# Reshaping a minibinder against a carboxymuconolactone decarboxylase

The target, carboxymuconolactone decarboxylase from Chryseobacterium: MSQRINAFAMGNKSVNALHTMGYHVENSSIDNSFLELLYFRVSQMNGCAFCLDMHSKQLRAKGETEQRIFLISAWRECSFYTAKEKAGLLWAEQLTALNGKEIAEEIYQEVSSQFSETEMVDLTMAIIAINSYNRVNIAFGAEVGSYQVPEKN

The starting binder, 69 residues long: MLTKKQRKLVEAMEQGNPEELYYYIKSFLIEKLGDDVSPEEYEKALDKLSELVKKYGNDYEKIVEELYK

Predicted starting complex, target first:
Amino acid sequence: MSQRINAFAMGNKSVNALHTMGYHVENSSIDNSFLELLYFRVSQMNGCAFCLDMHSKQLRAKGETEQRIFLISAWRECSFYTAKEKAGLLWAEQLTALNGKEIAEEIYQEVSSQFSETEMVDLTMAIIAINSYNRVNIAFGAEVGSYQVPEKN
Amino acid sequence: MLTKKQRKLVEAMEQGNPEELYYYIKSFLIEKLGDDVSPEEYEKALDKLSELVKKYGNDYEKIVEELYK
């Protein structure tokens, strides 16, 4: 897929603010490996091929198993995600596919039972951030498959 | 002469993918400043990068050279 706009070359301040928000999220109360898992699932739901390639590689580089990566779209049926992980995945799905619907109180209670108030805010902002990145990548296009995880020192 | 990491950053800039740039800029800052890069340091790096883009346009090799100074 050819790129429509090189958003970086425009020096766009709002894109920079998205980067800064992303960095704050990675330094928040939410574990980084868990963030990557959520990022991969949200990218599946939005169909962001570039993001799927990037986050699958990030997950594997962090030691995530192929089984957990490959089956994440069916996480409800799997025993190899923790209750906290399932709650985060539920929340990610709710926020990604709002479709003009309210979030049921029962769902909120289920999710919030696994997270502190601080974690709930950070989790919510993380899901917003990945949805924003997915949309930028889809809107402007990117070559898929070339991403490589930065080398470790 | 650019290092391998610097060339990867140039490639990320050429593709213009905001999410990829995020990780490569983070990697650059960790190399330069160590593992505990603050959000404020990250933001300063983004501001500098934006200024260099205004100055040098699509000369990404020059931009990366200046960023690493």

The site is mostly helical. Binder helix 2 lies across its centre, near target Phe50, Met54 and Tyr133. Helix 3 runs along target Asn16 to His24, helix 1 reaches both ends of the target chain, and several binder segments surround target Phe8.

All structures and binding outcomes here are computational estimates, and none has been measured. Each trial edits the incumbent, the best design so far, which is replaced only when a trial comes out ahead.

## Helix 1 and the flanking contacts

Trial 1, E14L+Q15V+L21N, is predicted to be deleterious. Binder Gln15 hydrogen-bonds to target Ser146, which valine's side chain cannot do, and polar asparagine is a poor substitute for Leu21 against target Phe8. Binder Glu14 only grazes the target. The variant has no reliable pose, so these explanations are inferences.

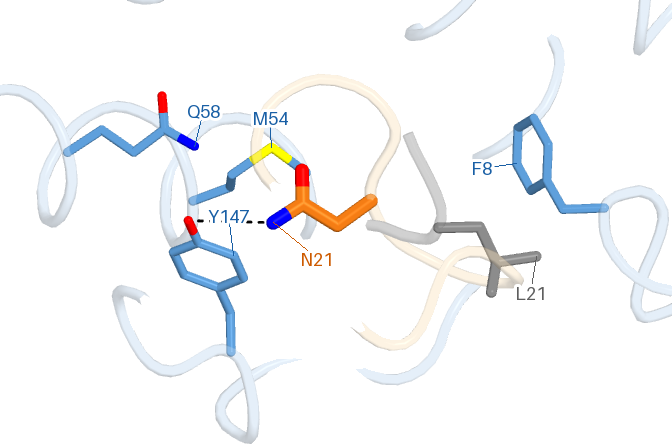
L21N beside target Phe8, Met54, Gln58 and Tyr147, with the old side chain gray, the new one orange and target residues blue. In every panel, a dashed line is a polar contact in that particular model; the text follows the consensus of the predictions, so the two can differ.

Trial 2, K8E+E20K+L46V, is neutral in the prediction. Binder position 8 hardly engages the target either way, and Val46 keeps leucine's contacts with target Asn16 and His19. Lys20 loses target Met54 but still lies against Phe50 and Tyr147, suggesting that packing matters more than charge here.

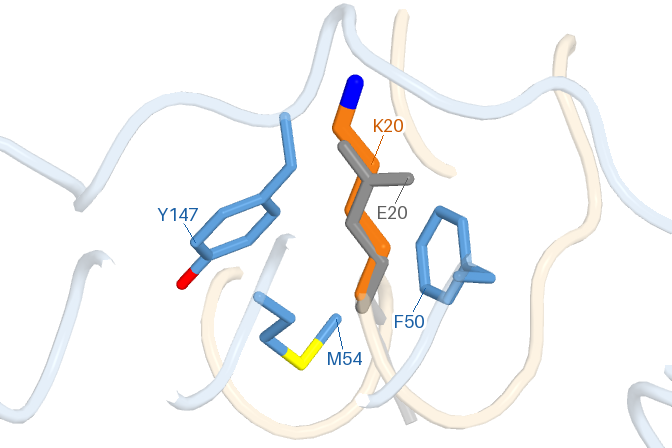
E20K with target Phe50, Met54 and Tyr147.

In trial 3, P39V strengthens the modelled interaction and is carried forward. Valine, early in binder helix 3, touches target Tyr23 and His24 just as proline does. The contacts do not explain the gain, though a less constrained backbone might.

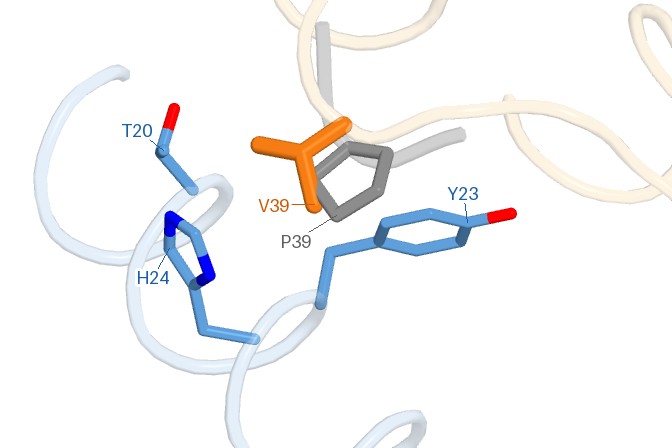
P39V with target Thr20, Tyr23 and His24.

## Helix 2 and its supports

Trial 4, E19F, leaves predicted binding about the same. Binder Glu19 hydrogen-bonds to target His55 and Asn137. Phenylalanine gives up those bonds, keeps Met54 and Tyr133, and adds packing against Tyr39, His55 and Ile130. Hydrophobic contact apparently offsets the polar loss.

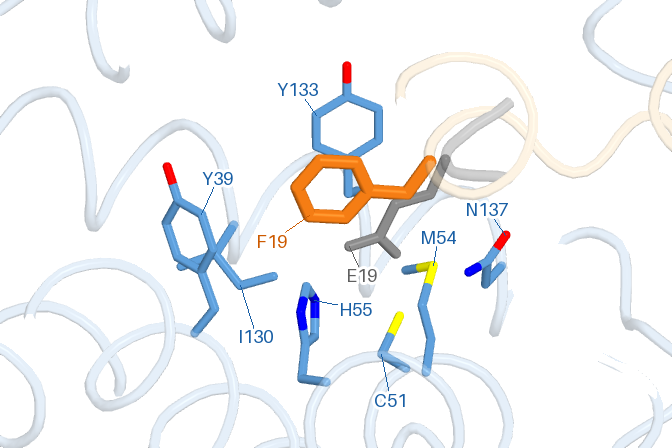
E19F among target Tyr39, Met54, His55, Ile130, Tyr133 and Asn137.

Trial 5, E19K+E20R+K26R, comes out behind in the prediction. Binder Lys19 forms salt bridges with target Glu26 and Glu36, but the pose shifts. Arg20 loses position 20's packing on target Phe50, and Arg26 loses lysine's salt bridge to target Glu26. The new charge pairs seem not to repay the disruption.

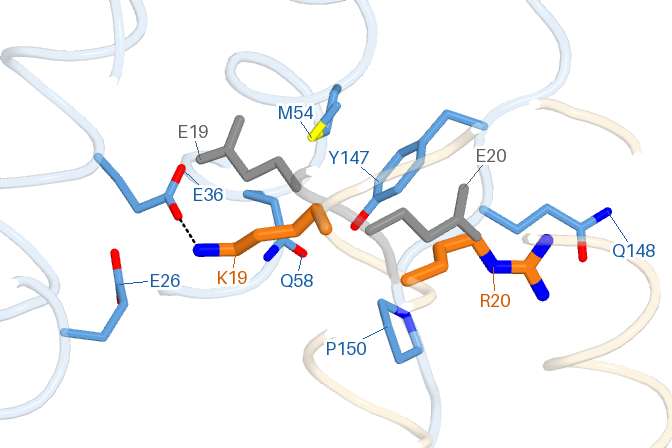
E19K and E20R near target Glu26, Glu36, Met54 and Tyr147, with the old binder laid onto the new pose.

With M13W+V37I+V53W, trial 6 is far less likely to bind, by the model, and yields no dependable complex. In the incumbent, binder Met13 and Val53 both rest on target Phe8, and Val37 on target Tyr23. Two tryptophans may overcrowd the space around Phe8.

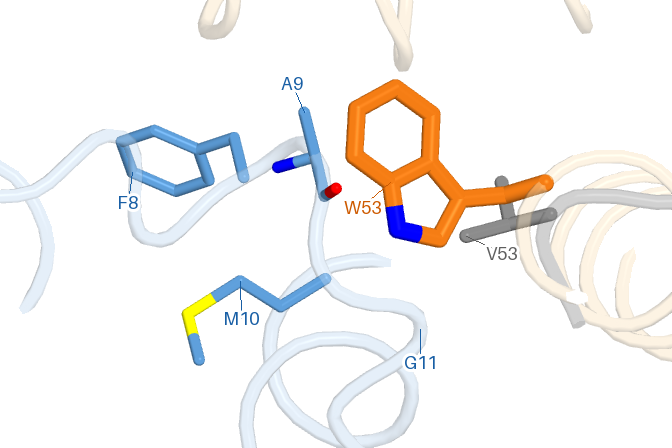
V53W with target Phe8, Ala9, Met10 and Gly11.

Trial 7, Y23F+E43N+V53N, is predicted to be strongly deleterious. Binder Tyr23 hydrogen-bonds to target Glu36 and Gln58, which phenylalanine's ring cannot do. Asn43 shortens a side chain touching target Thr20, and Asn53 brings a polar group to target Phe8 and Ala9. With no credible pose, the blame cannot be divided.

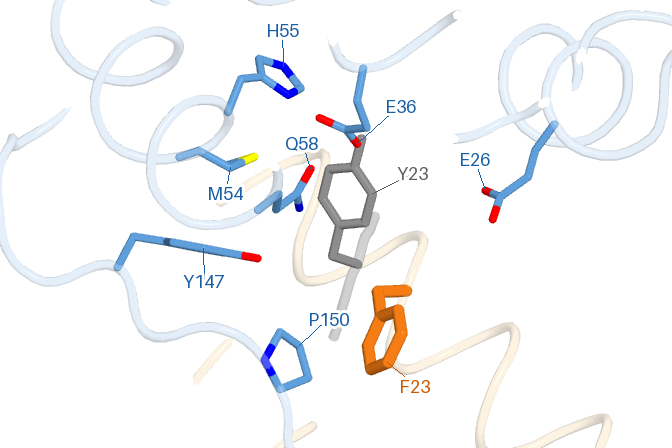
Y23F with target Glu36, Met54, His55 and Gln58.

Trial 8, Q15N+E19A+Y24F, comes out ahead in the prediction, and all three edits are kept. Binder Asn15 retains the backbone hydrogen bond to target Gln3. Ala19 still touches target Met54 and Tyr133, and Phe24 still touches Pro150, although their hydrogen bonds to His55, Asn137 and the Gln148 backbone are gone. Binder Pro18 gains target Ala7 and Tyr133. Burying polar groups costs them their water, so shedding some may help, but no edit is isolated.

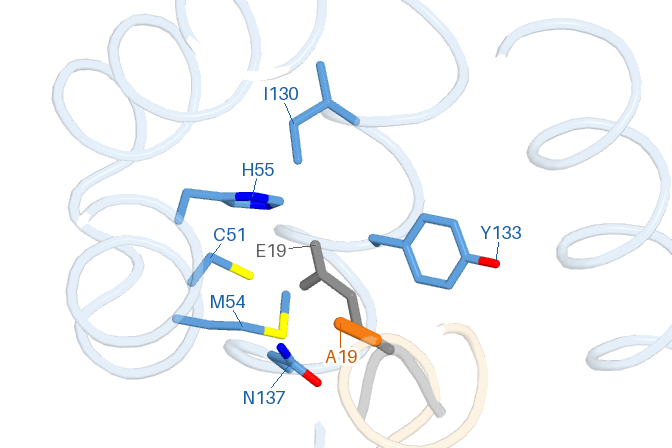
E19A with target Met54, His55, Tyr133 and Asn137.

In trial 9, N15L+E20R+L46I makes the modelled interaction much weaker, leaving the pose uncertain. The incumbent's Asn15 bonds to target Gln3 through its backbone, Glu20 lies on Phe50 and Tyr147, and Leu46 on Asn16 and His19. Arginine at binder position 20 has now appeared in two losing combinations and may fit poorly, though it is never tested alone.

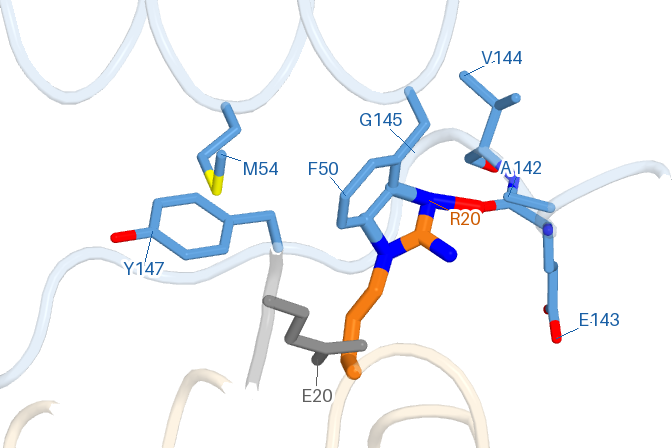
E20R with target Phe50, Met54 and Tyr147.

Trial 10, K5N+M13G+A19E, falls far behind in the prediction, without a trustworthy pose. Binder Lys5 bonds to the backbone of target Glu151, perhaps beyond asparagine's reach. Glycine removes Met13's packing on target Phe8 and may loosen helix 1. Earlier incumbents accommodate Glu19, so it is a less likely sole cause.

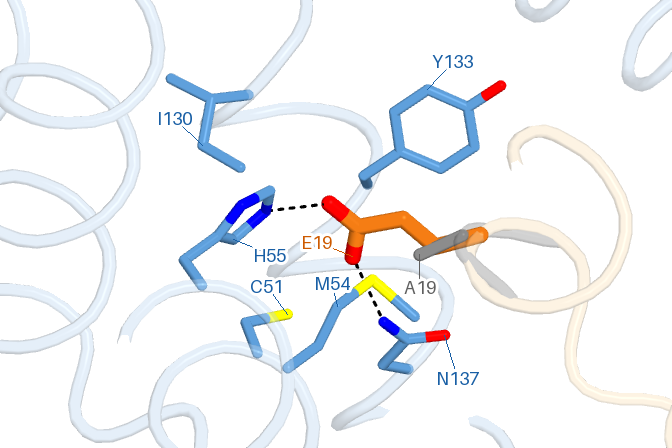
A19E with target Met54, His55, Tyr133 and Asn137.

## The loop before helix 2

Trial 11, K4A+N17I+L46K, is predicted to be highly deleterious, and no convincing complex emerges. Alanine cannot keep binder Lys4's salt bridge to target Glu151, nor isoleucine Asn17's hydrogen bond to target Asn137. Lysine puts a charge where Leu46 meets target Asn16 and His19. Any of these could contribute.

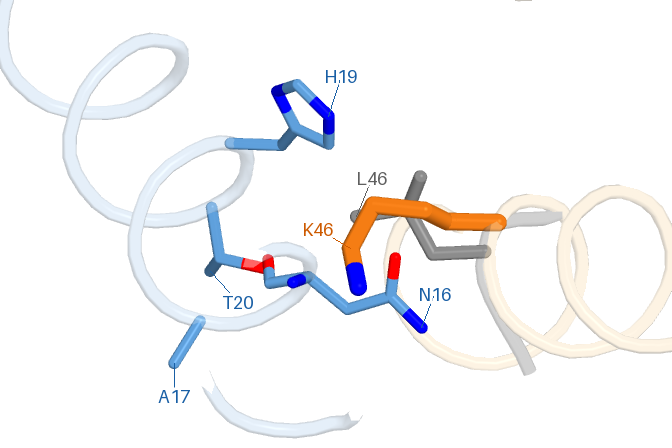
L46K with target Asn16, His19 and Thr20.

Trial 12, N17S alone, is less likely to bind, by the model. Binder Asn17 sits against target Phe50 and hydrogen-bonds to Asn137. In this structure, the shorter serine loses the bond and only brushes the ring, while binder Pro18 slips off target Ala7 and Val15.

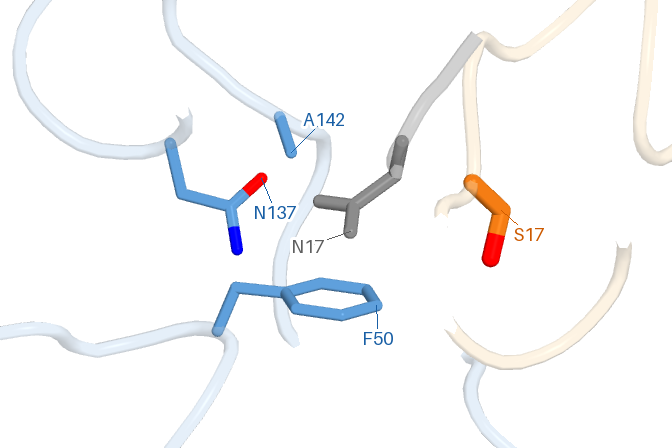
N17S with target Phe50, Asn137 and Ala142.

Trial 13, N17S+L29A+Y60F, is predicted to be beneficial and becomes the incumbent. This time binder Ser17 holds both target Phe50 and Asn137. Phe60 adds target Ala9 to tyrosine's contact with Phe8, while position 29 has no lasting target contact before or after. Binder Asn15 also gains target Ala142 and Glu143. Since serine alone falls behind, one or both companion edits probably help seat the loop.

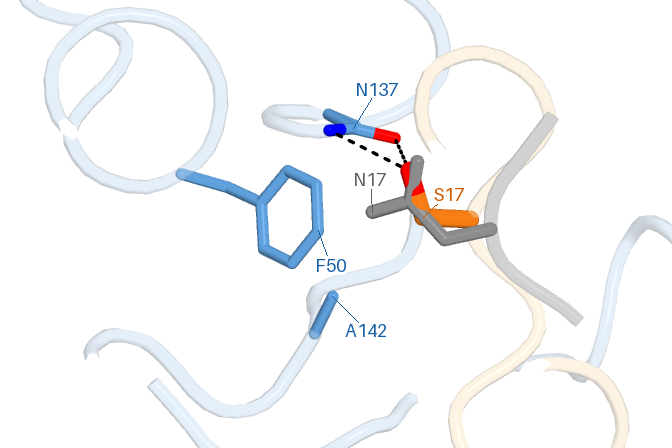
N17S with target Phe50, Asn137 and Ala142.

## The aromatic faces of helices 2 and 3

In trial 14, S17N+Y22Q+L46F, the modelled interaction gets much weaker. Binder Tyr22 spans target His19, Gly22, Tyr23 and Glu26, hydrogen-bonding to Glu26 and the Gly22 backbone. Glutamine bonds to His19 and Tyr133 instead but packs only against His19. Binder Asn17 misses target Asn137, while Phe46 keeps leucine's partners. Losing the ring is a plausible cause, though not an isolated one.

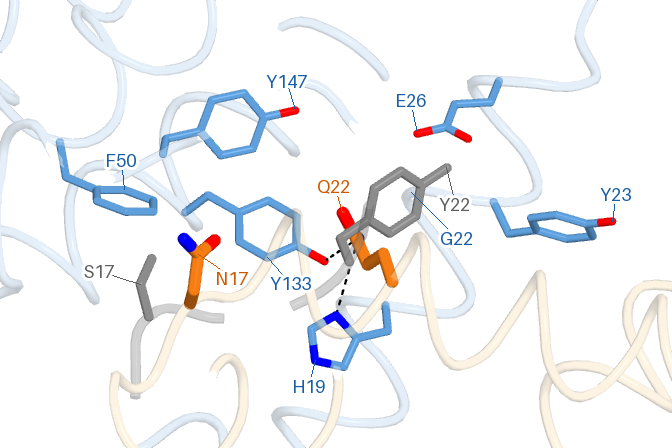
Y22Q and S17N with target His19, Gly22, Tyr23, Glu26, Phe50 and Tyr133.

Trial 15, A19W+Y23Q+L46G, is far less likely to bind, by the model, and has no reliable pose. Glutamine removes binder Tyr23's ring from target Met54, His55 and Gln58, and glycine strips Leu46 from target Asn16 and His19. Tryptophan may be too large at binder position 19, although phenylalanine fits in trial 4.

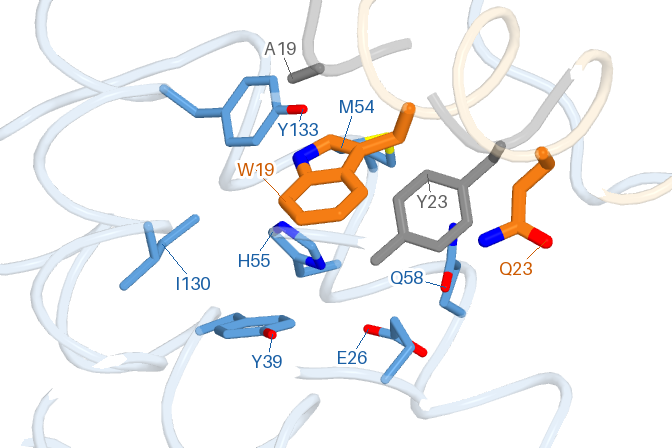
A19W and Y23Q with target Tyr39, Met54, His55, Gln58 and Tyr133.

Trial 16, E11K+Y42F+N58R, comes out ahead in the prediction and is kept. Binder Phe42 preserves tyrosine's packing on target His19 and Tyr23, suggesting the hydroxyl is dispensable. Binder positions 11 and 58 previously make no steady target contact. Now Arg58 reaches target Ala9, and Lys11 grazes Glu143, whose opposite charge may attract it. Their separate contributions are unknown.

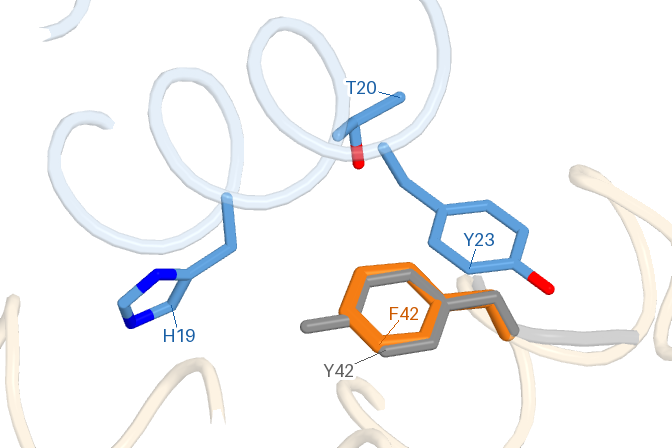
Y42F with target His19, Thr20 and Tyr23.

## What the target wants

The best design carries E11K+Q15N+N17S+E19A+Y24F+L29A+P39V+Y42F+N58R+Y60F. It has a confidently modelled interface and is predicted to bind far better than the start.

Its sequence: MLTKKQRKLVKAMENGSPAELYYFIKSFAIEKLGDDVSVEEFEKALDKLSELVKKYGRDFEKIVEELYK

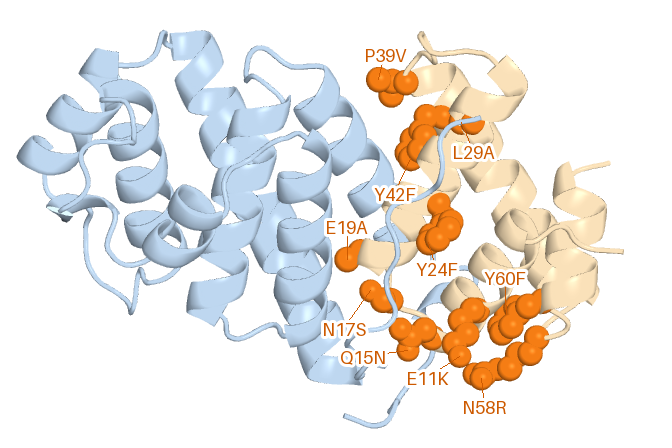
The whole final complex, with the target pale blue, the binder pale orange and side chains that differ from the start as orange spheres.

The predictions favor an aromatic centre: binder Tyr22 against target His19 to Glu26, and binder Tyr23 against Met54, His55 and Gln58. Phenylalanine serves at binder positions 24, 42 and 60. Target Phe8 is best surrounded by nonpolar side chains, here binder Met13, Leu21, Leu49, Val53 and Phe60. On helix 3, the predictions favor valine at 39 and an aliphatic residue at 46.

Binder position 17 suits a small polar side chain that reaches target Asn137, with serine succeeding only in combination. Position 19, beside Pro18 on target Tyr133, needs no charge, and alanine suffices.

The predictions argue against tryptophan, glycine or asparagine at binder positions 13, 21 and 53 where these were tried, as well as arginine at 20, glycine or lysine at 46, and loss of either central ring. These warnings come from combined edits, so each is tentative.